# A minibinder on a carboxymuconolactone decarboxylase-like surface

The surface covered by this binder was mostly helical, a stretch of leucine, alanine, valine and methionine side chains interspersed with charged groups. It belonged to a bacterial carboxymuconolactone decarboxylase-like domain-containing protein.

Target sequence: MRLQPLPADQWDEATRQALSAMRGADTNNALSTLAHHPALAKSFLRFNVHLLMTSTLPPRIRELAILRVAHRRQCAYEWSHHVRMAKDEGITDDQIAAMQRGEAADAFDQAVITGVDELDEKSELSDQTWAALGERLNDQQRMDFVFTVGCYALLAMAFNTFGIQLEHAEQH

The binder had 64 residues arranged in three helices.

Starting sequence: MSEEELDKLDFGGWTEEDFRELIEEFAELAKKSKNPSAKSMVRQYINFLRFLRAAYQRQQRRRR

Co-folded model of the target and the binder:
């Protein structure tokens, strides 16, 4: 771990009280690590929140794309968090495994896989993949697809480089 | 991160109003969203912004 997340036990009472809102299920090592660079956090969070909340890309497609990015980039932190989010969107275990294999039974899901792979390998969608995505996605949705893939590739590089560790396993 | 490291964070470009504006913006997005996973993530972002705001306010108090 190159950048440590911010531990609560080293702070004064006022700061500890503010941190209580981050306790429990809301602990996030990636966010806590981003605190090392507040100016970056300011700009990045606004962009990232668009991709999660105001993006025109359907959430199911967003999560499939992110899973494929996390797999290709070998980012365990990103993979683990987005498996949970994918399940909240109704993505099945078989569909998650398809993102690992790079082969999906559904033709559109395959176009998503192929699109991520092309962007990762060649920094460009082929005409065929652009058209295949166009079967269900309009121009804005395909723009959001490209920016989502790029953002999560960036995050995978950052998480791997900084050595961000998964939060503690549930302990009872 | 130690208290010493926390006190050295560079909040250049941040104002108190920036924290308030972002927290309000993210809270409104979370209220409107029907996607449970997105709401949960944005709540984490809001909690993180509250933390940064507290660290920022701590630095402002120490400059007196």
């Amino acid at each position: 771990m190159r950048l440590q997340p911010l531990p609560a036990d080293q702070w004064d009472e006022a700061t500890r009280q503010a941190l209580s809102a981050m306790r429990g299920a809301d602990t996030n090592n990636a966010l806590s690590t981003l605190a090392h660079h507040p100016a970056l956090a300011k700009s990045f969070l606004r962009f990232n929140v668009h991709l999660l909340m105001t993006s025109t890309l359907p959430p199911r497609i967003r999560e499939l794309a992110i899973l494929r990015v996390a797999h290709r980039r070998q980012c365990a932190y990103e993979w683990s968090h987005h498996v949970r989010m994918a399940k909240d969107e109704g993505i099945t275990d078989d569909q998650i495994a398809a993102m690992q294999r790079g082969e999906a039974a559904d033709a559109f899901d395959q176009a998503v896989i192929t699109g991520v792979d092309e962007l990762d390998e060649k920094s460009e969608l082929s005409d065929q993949t652009w058209a295949a995505l166009g079967e269900r996605l309009n121009d804005q949705q395909r723009m959001d697809f490209v920016f989502t893939v790029g953002c999560y590739a960036l995050l995978a590089m950052a998480f791997n480089t900084f050595g961000i560790q998964l939060e503690h396993a549930e302990q009872h | 991160m130690s208290e010493e490291e926390l006190d050295k964070l560079d909040f250049g470009g941040w104002t108190e109003e920036d924290f308030r504006e972002l927290i309000e913006e993210f809270a409104e997005l979370a209220k409107k969203s029907k996607n449970p996973s997105a709401k949960s993530m944005v709540r984490q972002y809001i909690n993180f912004l509250r933390f940064l705001r507290a660290a920022y306010q701590r630095q402002q108090r120490r400059r007196r």

All structures and binding effects described here were computed rather than measured, and may be mistaken. At each step, a script made one or more replacements in the incumbent, the best design up to that point. Replacements always refer to the binder.

## Step 1: S2T, E25D and S33W

Binder S2 grazed target Q10, binder E25 in helix 2 formed a salt bridge with target R46, and the binder's loop residue S33 rested on target M53. Together, the replacements were predicted to weaken binding and were dropped. Aspartate kept the salt bridge and tryptophan still met the methionine, but binder Y45 lost contact with target L52. The bulky indole may have disturbed nearby packing, although its effect was not isolated.

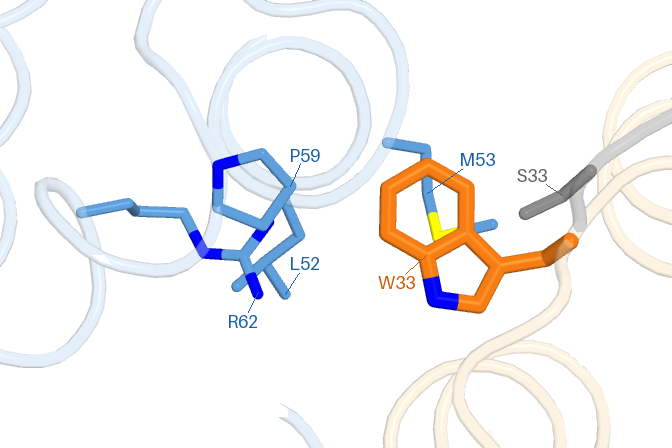
S33W beside target L52, M53, P59 and R62, with the old side chain gray, the new one orange and target residues blue. Dashes in these pictures mark polar contacts in a single prediction; the description keeps to bonds found in a majority of the models.

## Step 2: E3Q

In helix 1, binder E3 lay against target Q10 and W11 and hydrogen-bonded to the backbone of target D12. With glutamine, predicted binding was essentially unchanged, and the incumbent stayed. The amide kept the hydrogen bond while its packing shifted to target D12, suggesting that the negative charge was dispensable.

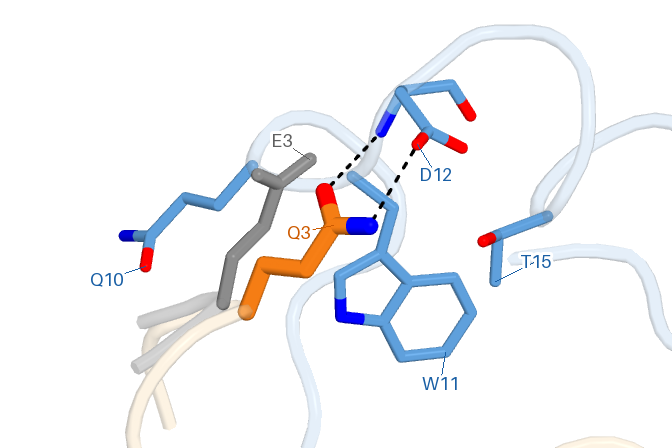
E3Q with target Q10, W11, D12 and T15.

## Step 3: L6M, F26M and S33Y

Binder L6 touched target W11, binder F26 covered target L45 and V49, and binder S33 met target M53. The variant ranked lower and was discarded. Tyrosine added a hydrogen bond to the backbone of target M53, but binder M6 had no stable partner and binder M26 reached only target V49. Lost nonpolar packing, or a large ring at position 33, could have outweighed the new bond.

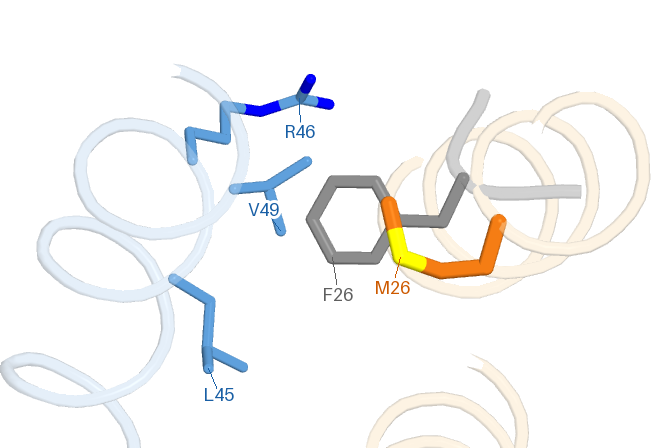
F26M with target L45, R46 and V49.

## Step 4: S2T, N47S and Q60E

Binder N47, in helix 3, leaned on target A21, while binder S2 skimmed target Q10 and binder Q60 made no lasting contact. The replacements were predicted to be tolerated, without displacing the incumbent. The new serine settled against target M22, and the other two positions stayed peripheral, which probably explained the lack of effect.

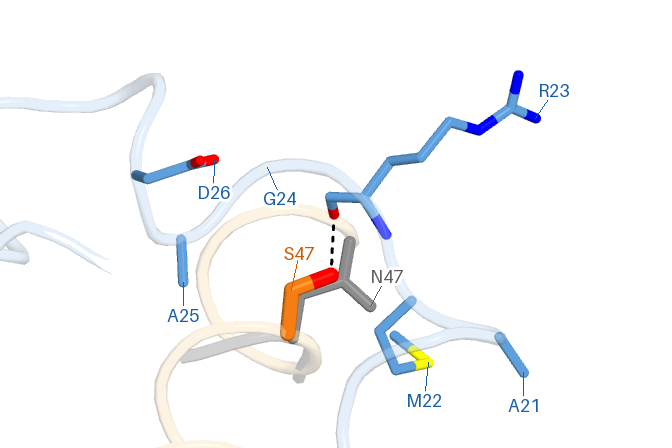
N47S beside the target stretch from A21 to D26.

## Step 5: S2N

Binder S2, near the amino terminus, only brushed target Q10. Asparagine ranked about the same and was not adopted. Its contact was equally faint, so the choice of small polar side chain seemed to matter little here.

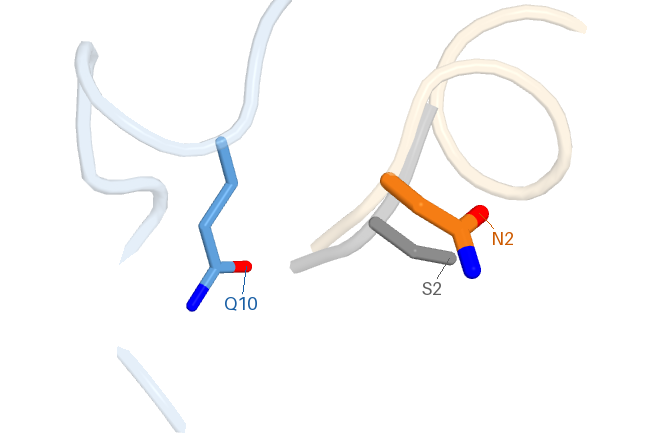
S2N with target Q10.

## Step 6: D10E, Y45N and R58P

Binder Y45 nestled among target L31, L45, N48, V49 and L52, hydrogen-bonding to the asparagine. Binder R58 formed a salt bridge with target D12, and binder D10 grazed target P38 and A39. Predicted affinity was lower after the replacements, and the incumbent stood. Binder N45 retained only target L31, proline lost the salt bridge, and glutamate found no partner. Removal of the broadly packed ring was a likely cause, though proline could also have strained helix 3.

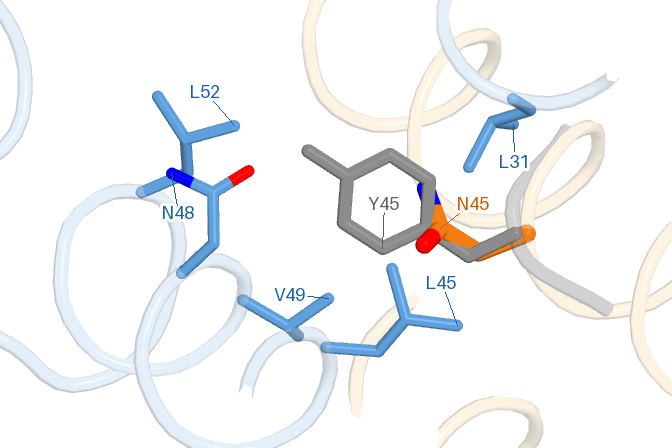
Y45N with target L31, L45, N48, V49 and L52.

## Step 7: A38V, F48W and R61I

Binder F48 occupied a nonpolar patch formed by target L31, L34, A35, A41 and L45. Binder A38 scarcely reached target L52 and M53, and binder R61 brushed target D12. This combination ranked far lower and was rejected. Valine engaged target M53 and M85, while isoleucine made no stable contact. Tryptophan hydrogen-bonded to the backbone of target L31 but lost target L34. The larger ring may have fitted poorly, but the contacts alone did not explain so large a drop.

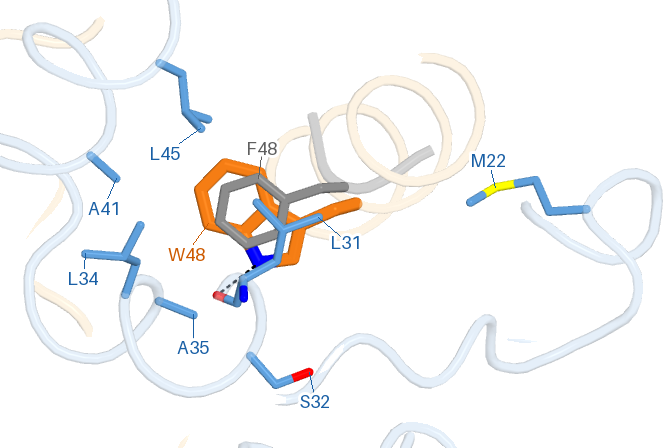
F48W with target M22, L31, S32, L34, A35, A41 and L45.

## Step 8: N35H

Binder N35, in the loop before helix 3, hydrogen-bonded to target E89. Histidine left predicted binding about the same and was not carried forward. It gave up that bond and lay against target P59, perhaps exchanging one modest interaction for another.

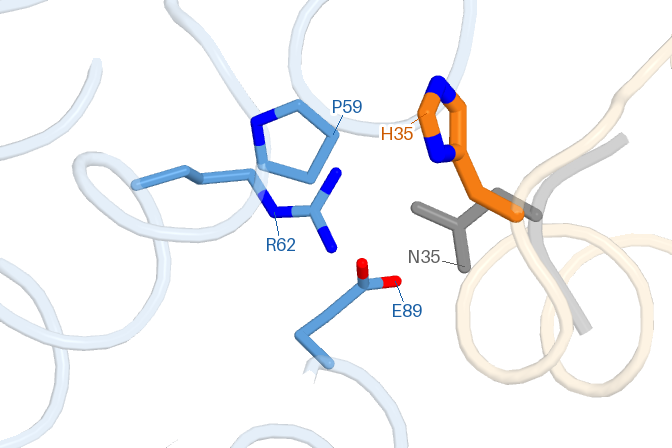
N35H with target P59, R62 and E89.

## Step 9: S33A, A38L and A55M

Binder S33 rested on target M53, binder A38 fell just short of packing against target L52 and M53, and binder A55 had no regular partner. The replacements were predicted to strengthen binding, and this design became the incumbent.

Leucine now packed against target L52 and M53, methionine reached target T15, and binder A33 only skimmed target M53. Nearby, binder N35 gained a hydrogen bond to the backbone of target M85, while binder Y45 lost some packing. The longer nonpolar side chains plausibly filled space that alanine had left open, although no single replacement could be credited.

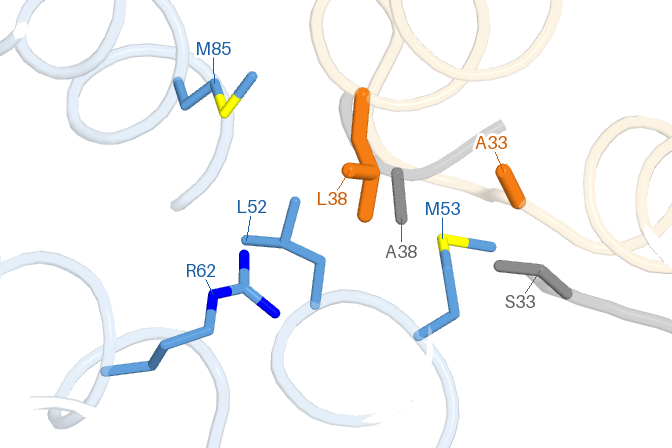
A38L and S33A with target L52, M53, R62 and M85.

## Step 10: D10N, F11K and R61S

In the loop after helix 1, binder F11 lay on target P38 and binder D10 brushed target P38 and A39. Binder R61 had no stable contact. Predicted binding was reduced, so the incumbent remained. None of the new residues held on to the target, and binder M1 and L9 both lost target H36. Aromatic rings pack well against proline, and losing that pairing may have loosened the amino-terminal segment.

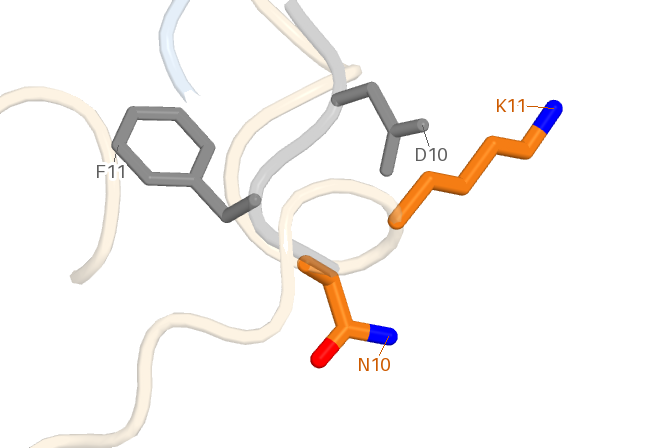
D10N and F11K, with the old binder superimposed on the new pose and no target residue near enough to be drawn.

## Step 11: L6A, F11W and S40T

Binder L6 contacted target L6 and W11, binder F11 covered target P38, and binder S40 grazed target D26. The variant ranked level with the incumbent, which was kept. Alanine still touched target W11, threonine remained marginal, and tryptophan preserved the proline contact, consistent with a preference for an aromatic ring at binder position 11.

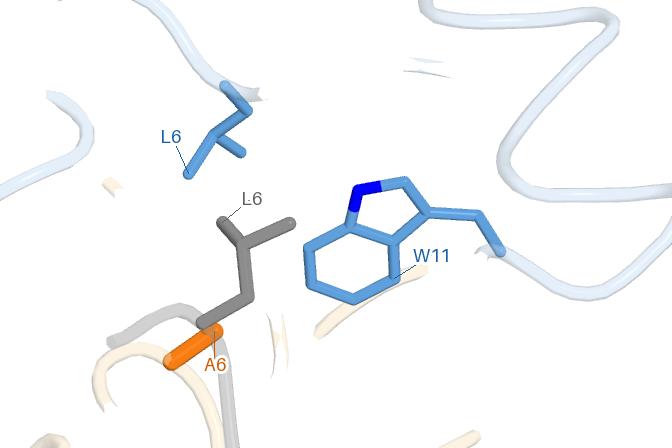
Binder replacement L6A with target L6 and W11.

## Step 12: L22M

Binder L22, in helix 2, packed against target R46. With methionine, predicted affinity was higher, and the replacement entered the incumbent. Its partner was still target R46, so the contacts did not explain the gain. The flexible, unbranched side chain may have fitted better along the arginine's aliphatic stem.

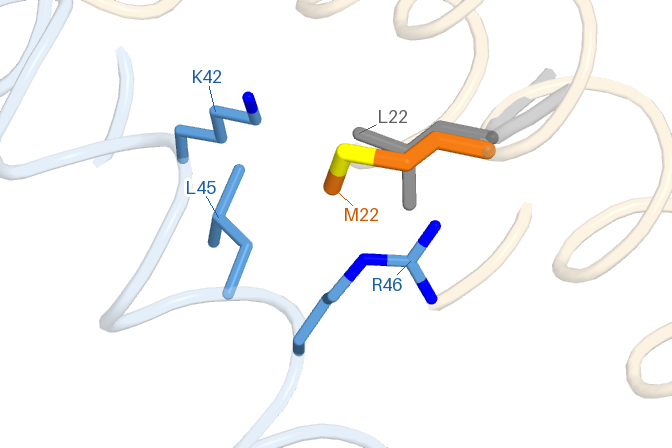
L22M with target K42, L45 and R46.

## Step 13: R58K

Binder R58, late in helix 3, paired with the carboxylate of target D12. Lysine was predicted to be tolerated, and the incumbent was left as it was. The salt bridge survived, suggesting that either cation could serve.

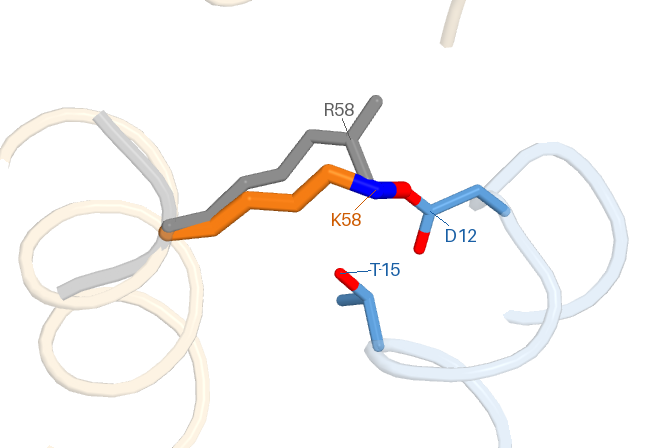
R58K with target D12 and T15.

## Step 14: N47S

In this incumbent, binder N47 touched target M22 and hydrogen-bonded to its backbone. Serine made no appreciable difference to predicted binding and was not retained. It kept the packing and bonded to the backbone of target A21 instead, apparently an even trade.

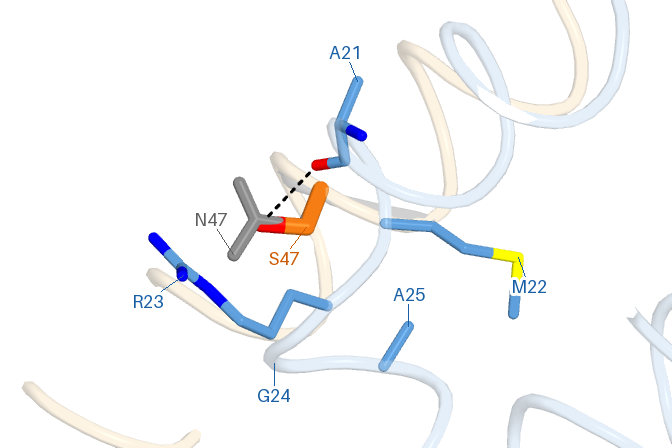
N47S beside target A21 through A25.

## Step 15: F26Y, N47G and R50K

Binder F26 sat on target L45 and V49, binder N47 bonded to the backbone of target M22, and binder R50 had no steady partner. Predicted affinity was comparable, and the incumbent held. Tyrosine kept target V49 and hydrogen-bonded to the backbone of target L45. Glycine lost the asparagine's bond, while lysine reached target M22. Gains and losses may have balanced, or each may have been small.

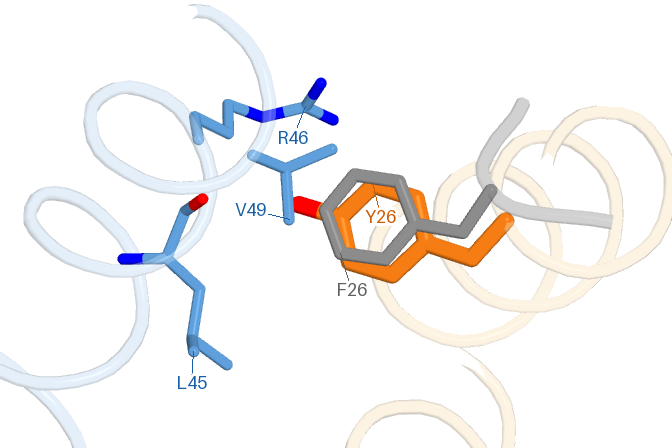
F26Y with target L45, R46 and V49.

## Step 16: R50Q

Binder R50 made no persistent contact with the target. The glutamine variant ranked alongside the incumbent without replacing it. Glutamine also stayed clear, so the charge here probably contributed little.

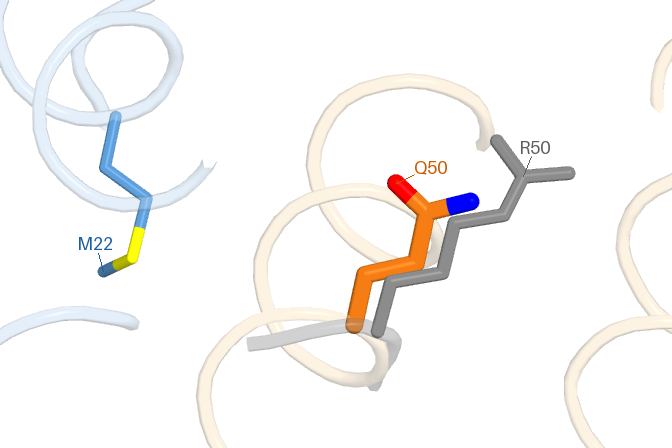
R50Q with target M22.

## Step 17: P36K, N47G and R58S

Binder P36 rested on target D88, binder N47 bonded to the backbone of target M22, and binder R58 formed its salt bridge with target D12. Predicted binding was effectively unchanged, and the replacements were not kept. Lysine and glycine only grazed their partners, while serine hydrogen-bonded to target D12. The original interactions seemed dispensable, although new packing by binder A54 and M55 may have compensated.

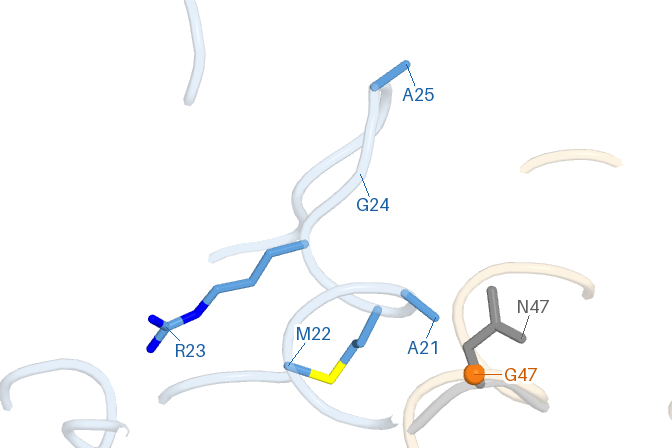
N47G beside target A21 through A25.

## The resulting design

The best design was the incumbent from step 12, which carried L22M, S33A, A38L and A55M. It ranked higher than the starting design, and its interface was predicted with confidence.

Final sequence: MSEEELDKLDFGGWTEEDFREMIEEFAELAKKAKNPSLKSMVRQYINFLRFLRAMYQRQQRRRR

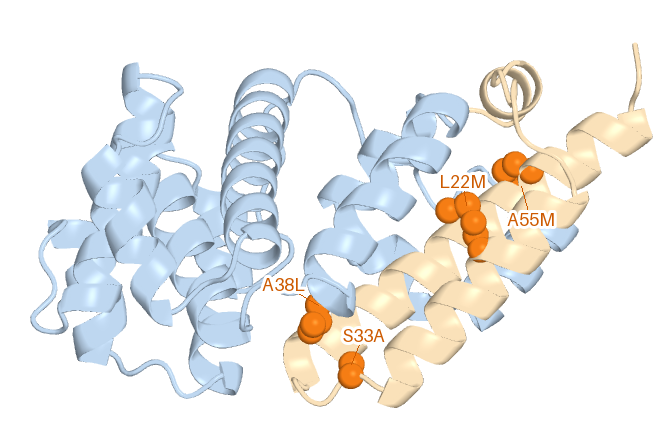
The whole final complex, with the target pale blue, the binder pale orange and side chains that differ from the start as orange spheres.

## What the predictions favored

The modelled interface centered on binder helix 3. Its Y45 and F48 covered the nonpolar surface around target L31 and L45, and its F51, never varied, lay against target L6, W11, L19 and M22. Binder W14 packed on target P38 and K42, and binder D18 and E25 supplied acidic partners for target K42 and R46, though the need for these contacts was not tested.

The predictions favored methionine at binder position 22, the only gain traced to a single replacement. As a set, they also favored a small residue at 33 and longer nonpolar side chains at 38 and 55. Aromatic rings appeared to suit binder positions 11 and 26, whereas 2, 3, 35, 47 and 50 accepted other polar residues, and 58 accepted lysine or serine.

The evidence on what to avoid came from combined replacements and was therefore less certain. Predicted binding fell in designs with a bulky ring at binder position 33, no ring at 11, 26 or 45, or proline at 58, and it fell furthest when tryptophan at 48 accompanied valine at 38 and isoleucine at 61.